Biochemist: The target is a regulatory protein from Actinomycetes, possibly shown here as a single domain. Its sequence: MALLAGVPDDVRRGFAAQVLGPVLDHDVRSGTGLAETLATFLDESGSWSRTAARLHLHVNTVRYRIGRVEELTGRDLGSFSDRVDLYLALRSR
The binder is a nanobody, with residues numbered sequentially along the chain. Its starting sequence: DVQLVESGGGLVQPGGSLRLSCAASESSSSRDWSAWYRQGPGEQRELVAVIIDGTKTRYADSVKGRFTISRDNAKNMVYLLMSNLRPEDTAVYYCNRDLFSPWGQGTQVTVSS

Predicted complex (target, then binder):
Amino acid sequence: MALLAGVPDDVRRGFAAQVLGPVLDHDVRSGTGLAETLATFLDESGSWSRTAARLHLHVNTVRYRIGRVEELTGRDLGSFSDRVDLYLALRSR
Amino acid sequence: DVQLVESGGGLVQPGGSLRLSCAASESSSSRDWSAWYRQGPGEQRELVAVIIDGTKTRYADSVKGRFTISRDNAKNMVYLLMSNLRPEDTAVYYCNRDLFSPWGQGTQVTVSS
């Protein structure tokens, strides 16, 4: 993984906890699927309708959940760098 | 990427215990997080337990104190020890380490007298 070759281990090891921890903590407490919704949204290239269809949810529910993800992570899903950070945290490679 | 195979489910009486196992099909290294989800009849899949960075664990309130998630990096295994099981724990249980990968078939846990 040439892109990750220069990243110190201690920085990489904590990345998922720092970025996704609040989302996973929310999902555990409330029984919601914010993390799964986020992953599907990224996989569908930010399409609200395809995400909603894939999850069998109403589009408004998807919009609400993505808004919650943005609040919990402090990330903007319209930003490419934030999408990349969230994608990497979710892939856990 | 990595195929995950859940096992260890079964029929158990209330108050009983089960240990679920999740084996990766590849010799992949540790992931940053691993999780157990469950899905009851007619319900959406819900996160039950998560382990982050191999050390930080979190549990749904409904299972806190009864379920324990753990991992064995040498064997590339993730476990869910379930104690004091209740009828409402009846569900198909899934493990997951990468939400972009397909879900496995899961393992059925049925708690019934």
């Amino acid at each position: 993984m040439a892109l990750l070759a220069g990243v110190p281990d201690d920085v990489r090891r904590g990345f998922a906890a720092q970025v996704l921890g609040p989302v996973l903590d929310h999902d555990v407490r409330s029984g919601t699927g914010l993390a799964e919704t986020l992953a599907t949204f990224l996989d569908e290239s930010g399409s609200w309708s395809r995400t909603a269809a894939r999850l069998h949810l109403h589009v408004n529910t998807v919009r609400y959940r993505i808004g919650r993800v943005e609040e919990l992570t402090g990330r903007d899903l319209g930003s490419f760098s934030d999408r990349v950070d969230l994608y990497l945290a979710l892939r856990s490679r | 990427d990595v195929q995950l195979v859940e096992s260890g489910g079964g029929l158990v009486q209330p108050g009983g215990s089960l240990r679920l196992s999740c084996a990766a099909s590849e010799s992949s290294s540790s992931r940053d997080w691993s999780a157990w989800y469950r899905q009851g009849p007619g319900e959406q899949r819900e996160l039950v337990a998560v382990i982050i960075d191999g050390t930080k664990t979190r549990y749904a309130d409904s299972v806190k104190g009864r379920f324990t998630i753990s991992r064995d990096n040498a064997k590339n295994m993730v476990y869910l020890l379930m104690s004091n099981l209740r009828p409402e724990d009846t569900a198909v249980y899934y493990c997951n380490r990468d939400l972009f990968s397909p879900w496995g078939q899961g393992t059925q846990v049925t708690v019934s007298s």
The effects described here are computed from modelled interfaces, not measured at the bench.

Biochemist: The first mutation is p.Thr57Pro, in CDR2. Thr57 has no steady contact with the target. Does p.Thr57Pro reduce the binder's affinity for the target?

Structural biologist: No, the prediction is that it raises it. Pro57 doesn't touch the target either. Elsewhere, Asp32 and Trp33 of the binder now meet the target's Arg93, while Leu47 loses Leu24. Proline is stiffer than threonine and may steady the loop, but the contacts don't settle the matter. Pro57 is carried forward.

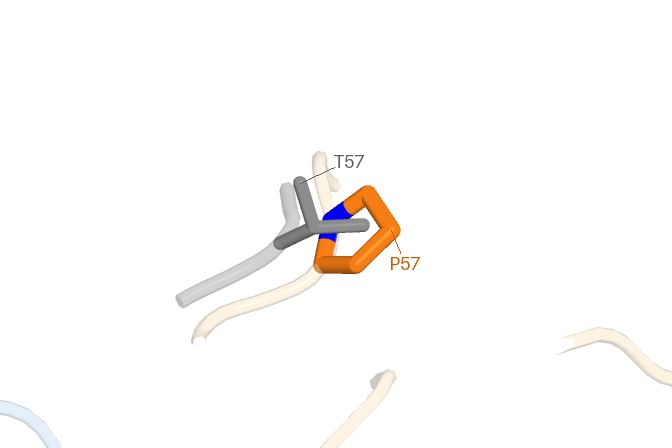
Close-up of p.Thr57Pro, with the old side chain in gray and the new one in orange; no target residue is close enough to be drawn in blue. Each close-up shows one of several predicted models, with close polar atoms joined by dashes; the description keeps to bonds found in a majority of the models.

Biochemist: Next is p.Phe100Gly in CDR3. Phe100 sits against the target's Ala39, Asp43, Tyr87, Leu90 and Arg91. Does the mutation compromise recognition of the target?

Structural biologist: Yes, predicted recognition is badly compromised, and the model no longer places residue 100 with confidence. Glycine has no side chain to replace the broad aromatic ring, which probably explains much of the loss. Phe100 stays.

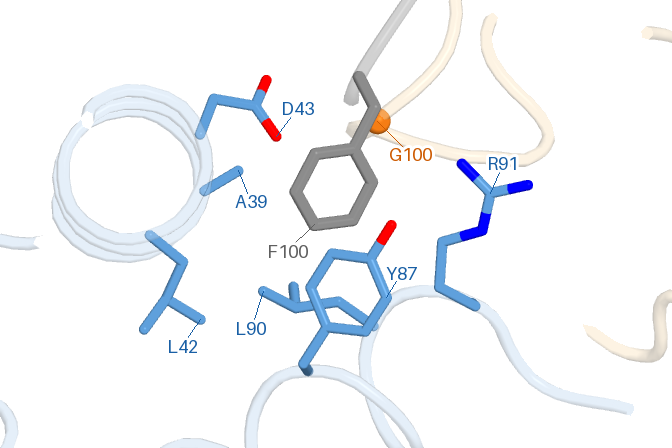
Close-up of p.Phe100Gly, with target residues Ala39, Leu42, Asp43, Tyr87, Leu90 and Arg91.

Biochemist: This round pairs p.Asp53Thr in CDR2 with p.Asp98Leu in CDR3. Asp53 lies against the target's Arg13, and Asp98 forms a salt bridge with its Arg91. Is the double variant an improvement over the running best for binding the target?

Structural biologist: No, it's a large step backward by prediction, and neither new residue is placed reliably. Both mutations remove a negative charge facing an arginine, a plausible cause, but the pair can't show which one matters. Both aspartates stay.

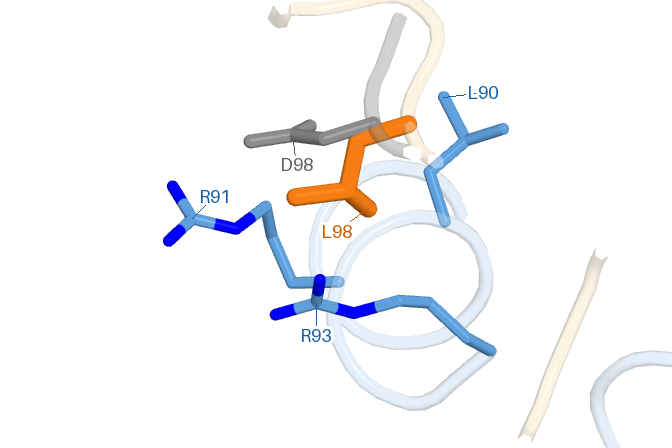
Close-up of p.Asp98Leu, with target residues Leu90, Arg91 and Arg93.

Biochemist: Now p.Asp53Glu comes with p.Arg58Asp, both in CDR2. Asp53 still lies against Arg13, while Arg58 touches Leu24 and forms a salt bridge with the target's Asp25. Does the pair reduce the binder's affinity for the target?

Structural biologist: Yes, predicted affinity seems to fall steeply, again with no dependable placement for either residue. Glutamate keeps the charge at 53, whereas Asp58 would set negative against negative at Asp25. That makes Arg58Asp the likelier culprit, though it isn't isolated here. The running best is unchanged.

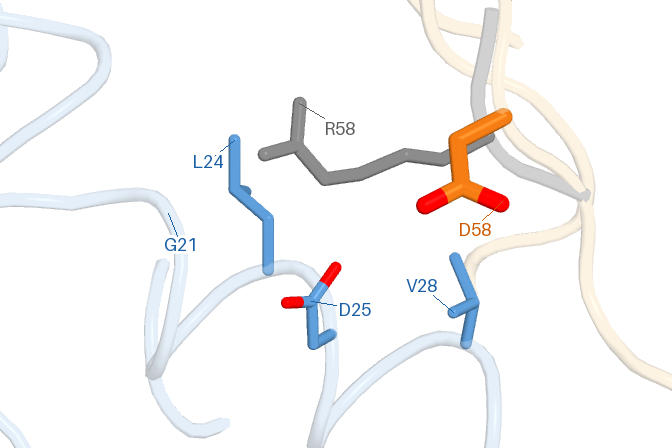
Close-up of p.Arg58Asp, the variant laid onto the earlier design's pose, with target residues Gly21, Leu24, Asp25 and Val28.

Biochemist: Then take position 58 alone, with p.Arg58Val. The arginine has the same contacts with Leu24 and Asp25. Can this variant out-bind the running best?

Structural biologist: No, it is predicted to fall far short, and Val58 has no trustworthy position. Valine is greasy enough for Leu24 but can't pair with Asp25, so the lost charge is the probable reason. Arg58 remains.

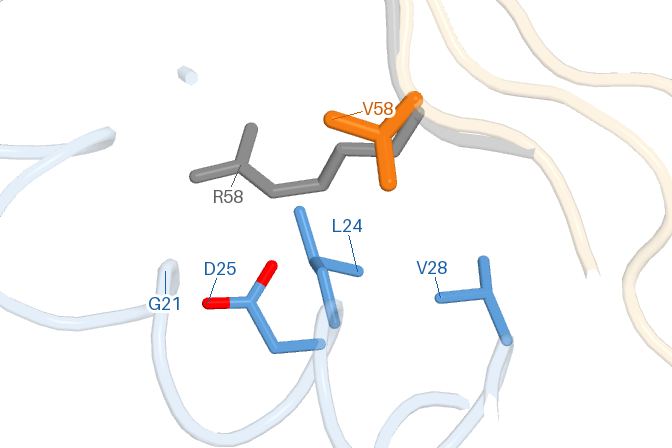
Close-up of p.Arg58Val, the variant laid onto the earlier design's pose, with target residues Gly21, Leu24, Asp25 and Val28.

Biochemist: Next come p.Asp32Phe in CDR1 and p.Asp98Asn in CDR3. Asp32 touches the target's Arg13 and Arg93; Asp98 holds its salt bridge with Arg91. Explain what the pair does to the binding of the binder.

Structural biologist: It enhances binding, according to the prediction. Phe32 now reaches Arg13, Ala16, Ala17 and Leu20, while Asn98 has no steady contact and the salt bridge is gone. The new aromatic contact with a largely nonpolar patch may outweigh that loss, but the two mutations aren't separated. Phe32 and Asn98 both join the running best.

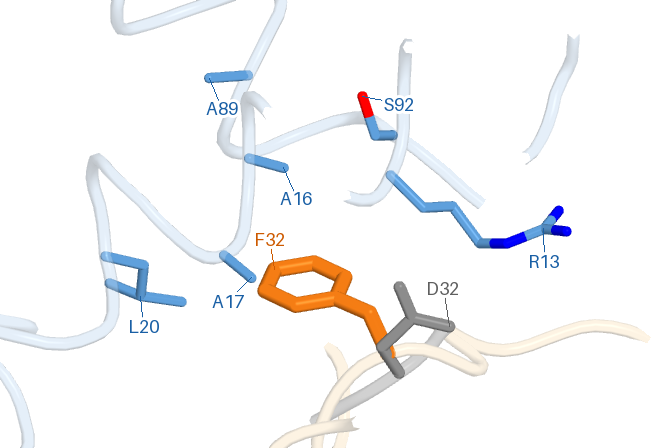
Close-up of p.Asp32Phe, the old binder laid onto the new pose, with target residues Arg13, Ala16, Ala17, Leu20, Ala89 and Ser92.

Biochemist: Position 53 returns, now alone, as p.Asp53Ala. In this background Asp53 has no steady contact. Does the mutation reduce the binder's affinity for the target?

Structural biologist: Yes, the model predicts a large reduction. Ala53 itself gains contact with Arg13, and Phe32 picks up Ser92 and Arg93, but Trp33 and Leu99 lose Leu20. The gains and losses don't account for so large a drop. Asp53 stays.

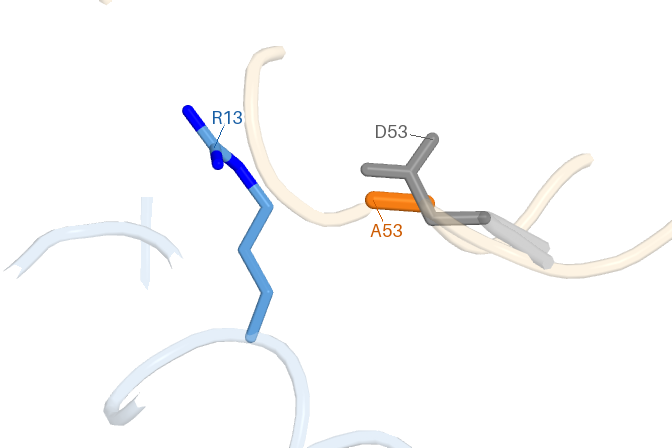
Close-up of p.Asp53Ala, with target residue Arg13.

Biochemist: What about p.Tyr59Arg, at the end of CDR2? Tyr59 only grazes the target's Val28. Does it compromise recognition of the target?

Structural biologist: Yes, predicted recognition is plainly weaker. Arg59 grazes Val28 just as tyrosine did, while Phe32 and Leu99 both lose Leu20. A charged side chain gains little from a nonpolar valine, which may contribute. Tyr59 is kept.

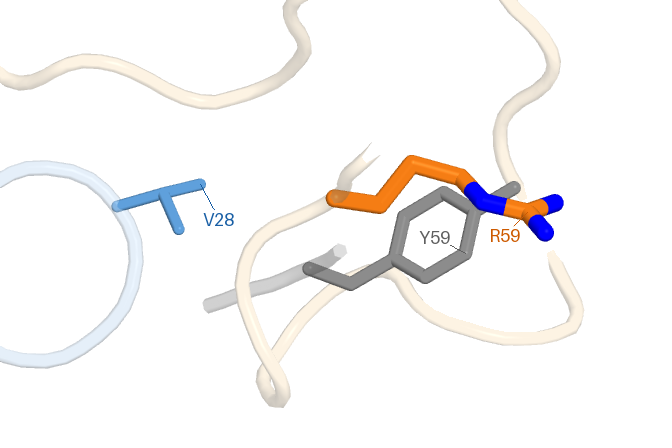
Close-up of p.Tyr59Arg, with target residue Val28.

Biochemist: In CDR1, p.Ser29Leu replaces a serine that has no steady target contact. Is this variant an improvement over the running best for binding the target?

Structural biologist: No, it's a clear step backward in the prediction. Leu29 makes only slight contact with Arg93. The neighboring Ser30 gains a hydrogen bond to the backbone of Ser92, yet Trp33 and Leu99 lose Leu20. A greasy side chain with little to cover has little to offer, a tentative explanation. Ser29 stays.

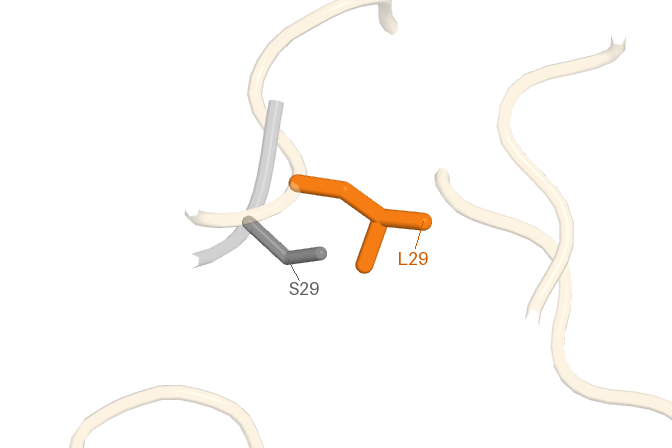
Close-up of p.Ser29Leu; no target residue is close enough to be drawn.

Biochemist: Now p.Ile52Leu and p.Tyr59Arg arrive together in CDR2. Ile52 sits against the target's Gly21 and Leu24, and Tyr59 still only grazes Val28. Does the pair reduce the binder's affinity for the target?

Structural biologist: No, predicted affinity seems to increase. Leu52 meets Ala17 and Leu24, and Arg59 still only brushes Val28. Since Tyr59Arg alone scored worse in the previous background, Leu52 may be what helps, but it hasn't been tried without Arg59. Both mutations are carried forward.

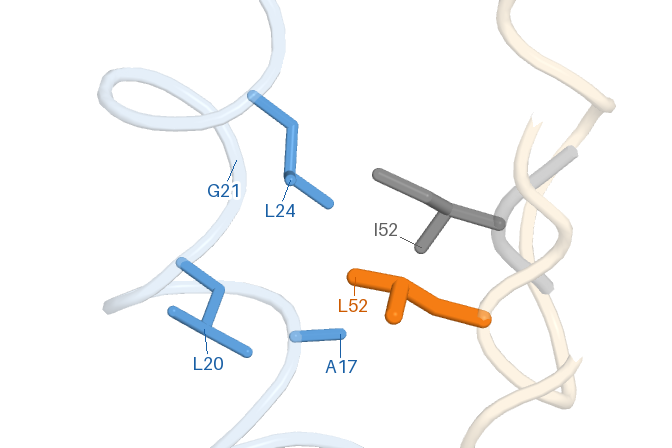
Close-up of p.Ile52Leu, with target residues Ala17, Leu20, Gly21 and Leu24.

Biochemist: In CDR3, p.Leu99Gly removes a side chain that sits against the target's Ala39. Can this variant out-bind the running best?

Structural biologist: No, it roughly ties in the prediction. Gly99 keeps only faint contact with Ala39, Leu90 and Arg91, and Phe100 loses Asp43. Leu99 may therefore contribute little in this background, despite its nonpolar surroundings. The running best keeps Leu99.

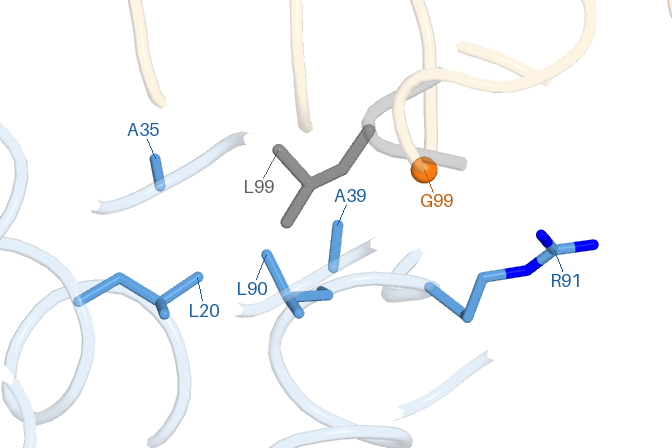
Close-up of p.Leu99Gly, with target residues Leu20, Ala35, Ala39, Leu90 and Arg91.

Biochemist: Back to position 52 with p.Leu52Tyr. Leu52 touches Ala17 and Leu24. Explain what the mutation does to the binding of the binder.

Structural biologist: It impairs binding severely, by prediction. Tyr52 keeps Leu24 and reaches Arg93 but gives up Ala17. Tyrosine is bulkier and more polar than leucine, so it probably suits this small nonpolar site less well. Leu52 stays.

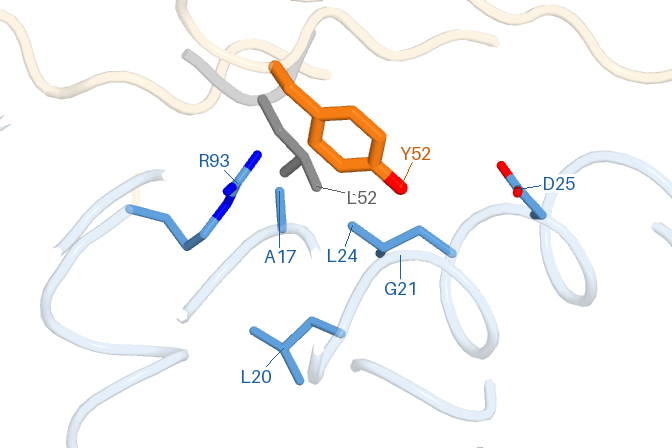
Close-up of p.Leu52Tyr, with target residues Ala17, Leu20, Gly21, Leu24, Asp25 and Arg93.

Biochemist: This round joins p.Arg58Lys in CDR2 to p.Leu99Asp in CDR3. Arg58 touches Gly21 and Leu24 and pairs with Asp25; Leu99 sits against Ala39. Does the pair compromise recognition of the target?

Structural biologist: Yes, predicted recognition is heavily compromised, with neither residue confidently placed. Lysine keeps the positive charge, while aspartate puts a negative one beside nonpolar Ala39. That points toward Asp99, but only as a suspicion, because the mutations come together. Neither is kept.

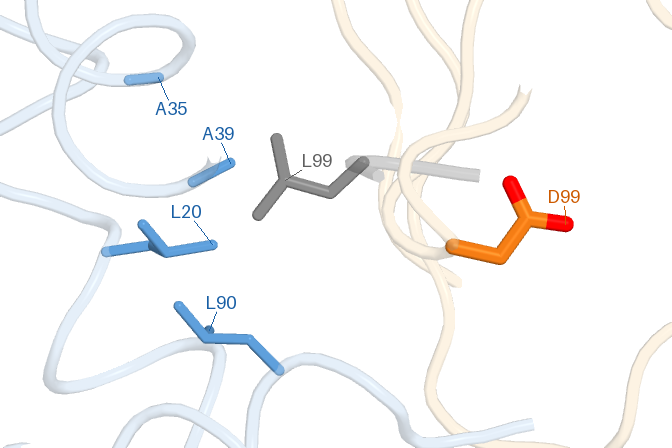
Close-up of p.Leu99Asp, the variant laid onto the earlier design's pose, with target residues Leu20, Ala35, Ala39 and Leu90.

Biochemist: Position 52 again, with p.Leu52Phe. The leucine still touches Ala17 and Leu24. Is this variant an improvement over the running best for binding the target?

Structural biologist: No, it's predicted to be a large step backward. Phe52 keeps both contacts and adds Gly21, yet Phe32 loses Leu20 and Val50 loses Leu24. The larger ring may disturb its neighbors, though the contacts alone don't prove it. Leu52 remains.

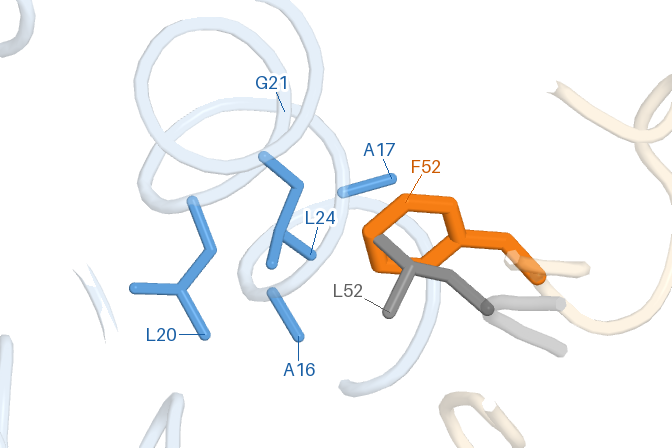
Close-up of p.Leu52Phe, with target residues Ala16, Ala17, Leu20, Gly21 and Leu24.

Biochemist: p.Asp53Ala comes back, now in the background with Leu52 and Arg59. Here Asp53 forms a salt bridge with the target's Arg13. Does the mutation reduce the binder's affinity for the target?

Structural biologist: No, this time the prediction is that it raises it. Ala53 still touches Arg13 without the salt bridge, Leu99 gains Glu36 and Gln44 gains Leu57. The same mutation scored far worse before, so its effect seems to depend on the background, and the contacts don't explain the reversal. Ala53 joins the running best.

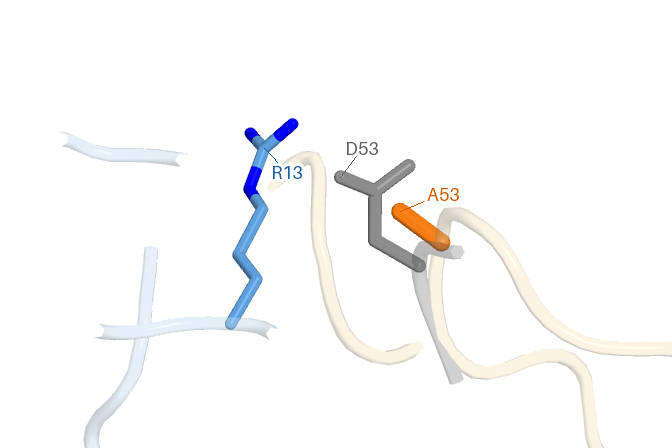
Close-up of p.Asp53Ala, with target residue Arg13.

Biochemist: And p.Leu52Val, a smaller nonpolar side chain in place of the leucine that touches Ala17 and Leu24? Can it out-bind the running best?

Structural biologist: No, it falls far short in the prediction. Val52 keeps Ala17 but loses Leu24, and Gln44 loses Leu57. Valine is probably too short to cover both residues. Leu52 stays.

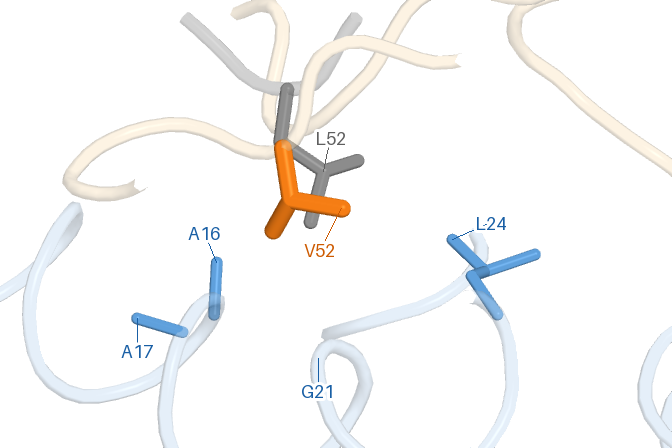
Close-up of p.Leu52Val, with target residues Ala16, Ala17, Gly21 and Leu24.

Biochemist: So which design finishes as the overall best?

Structural biologist: The one carrying Phe32, Leu52, Ala53, Pro57, Arg59 and Asn98. It is predicted to be far better than the start, with moderate confidence in its interface. Its sequence: DVQLVESGGGLVQPGGSLRLSCAASESSSSRFWSAWYRQGPGEQRELVAVILAGTKPRRADSVKGRFTISRDNAKNMVYLLMSNLRPEDTAVYYCNRNLFSPWGQGTQVTVSS

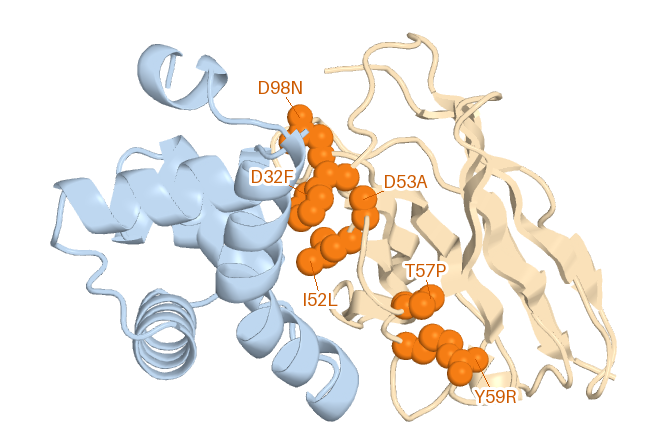
The whole final complex, with the target in pale blue, the binder in pale orange and the side chains that differ from the start as orange spheres.

Biochemist: What does this target want from a binder?

Structural biologist: The predictions favor a nonpolar core with well-placed charges around it. At 52, they favor leucine against Ala17 and Leu24; valine, phenylalanine and tyrosine all fall far short. At 100, they favor a large aromatic side chain among Ala39, Tyr87 and Leu90, and glycine is costly.

At 58, keep arginine to pair with the target's Asp25. Valine loses badly, as does the pair containing aspartate; lysine was tried only alongside Asp99, so it remains unresolved. In the framework, Arg45 pairs with Glu36 in the final model, so keeping that positive charge looks sensible, though it is untested.

Phenylalanine at 32 looks favorable near Arg13 and Ala16, but it arrived with Asn98. That pair also suggests the salt bridge from Asp98 to Arg91 is dispensable in the right company. At 99, glycine roughly matches leucine, while aspartate is suspect.

Avoid treating position 53 as settled: alanine hurts in one background and helps in another. Avoid, too, assuming that residues without target contact are free to change: Pro57 helps, whereas Leu29 hurts.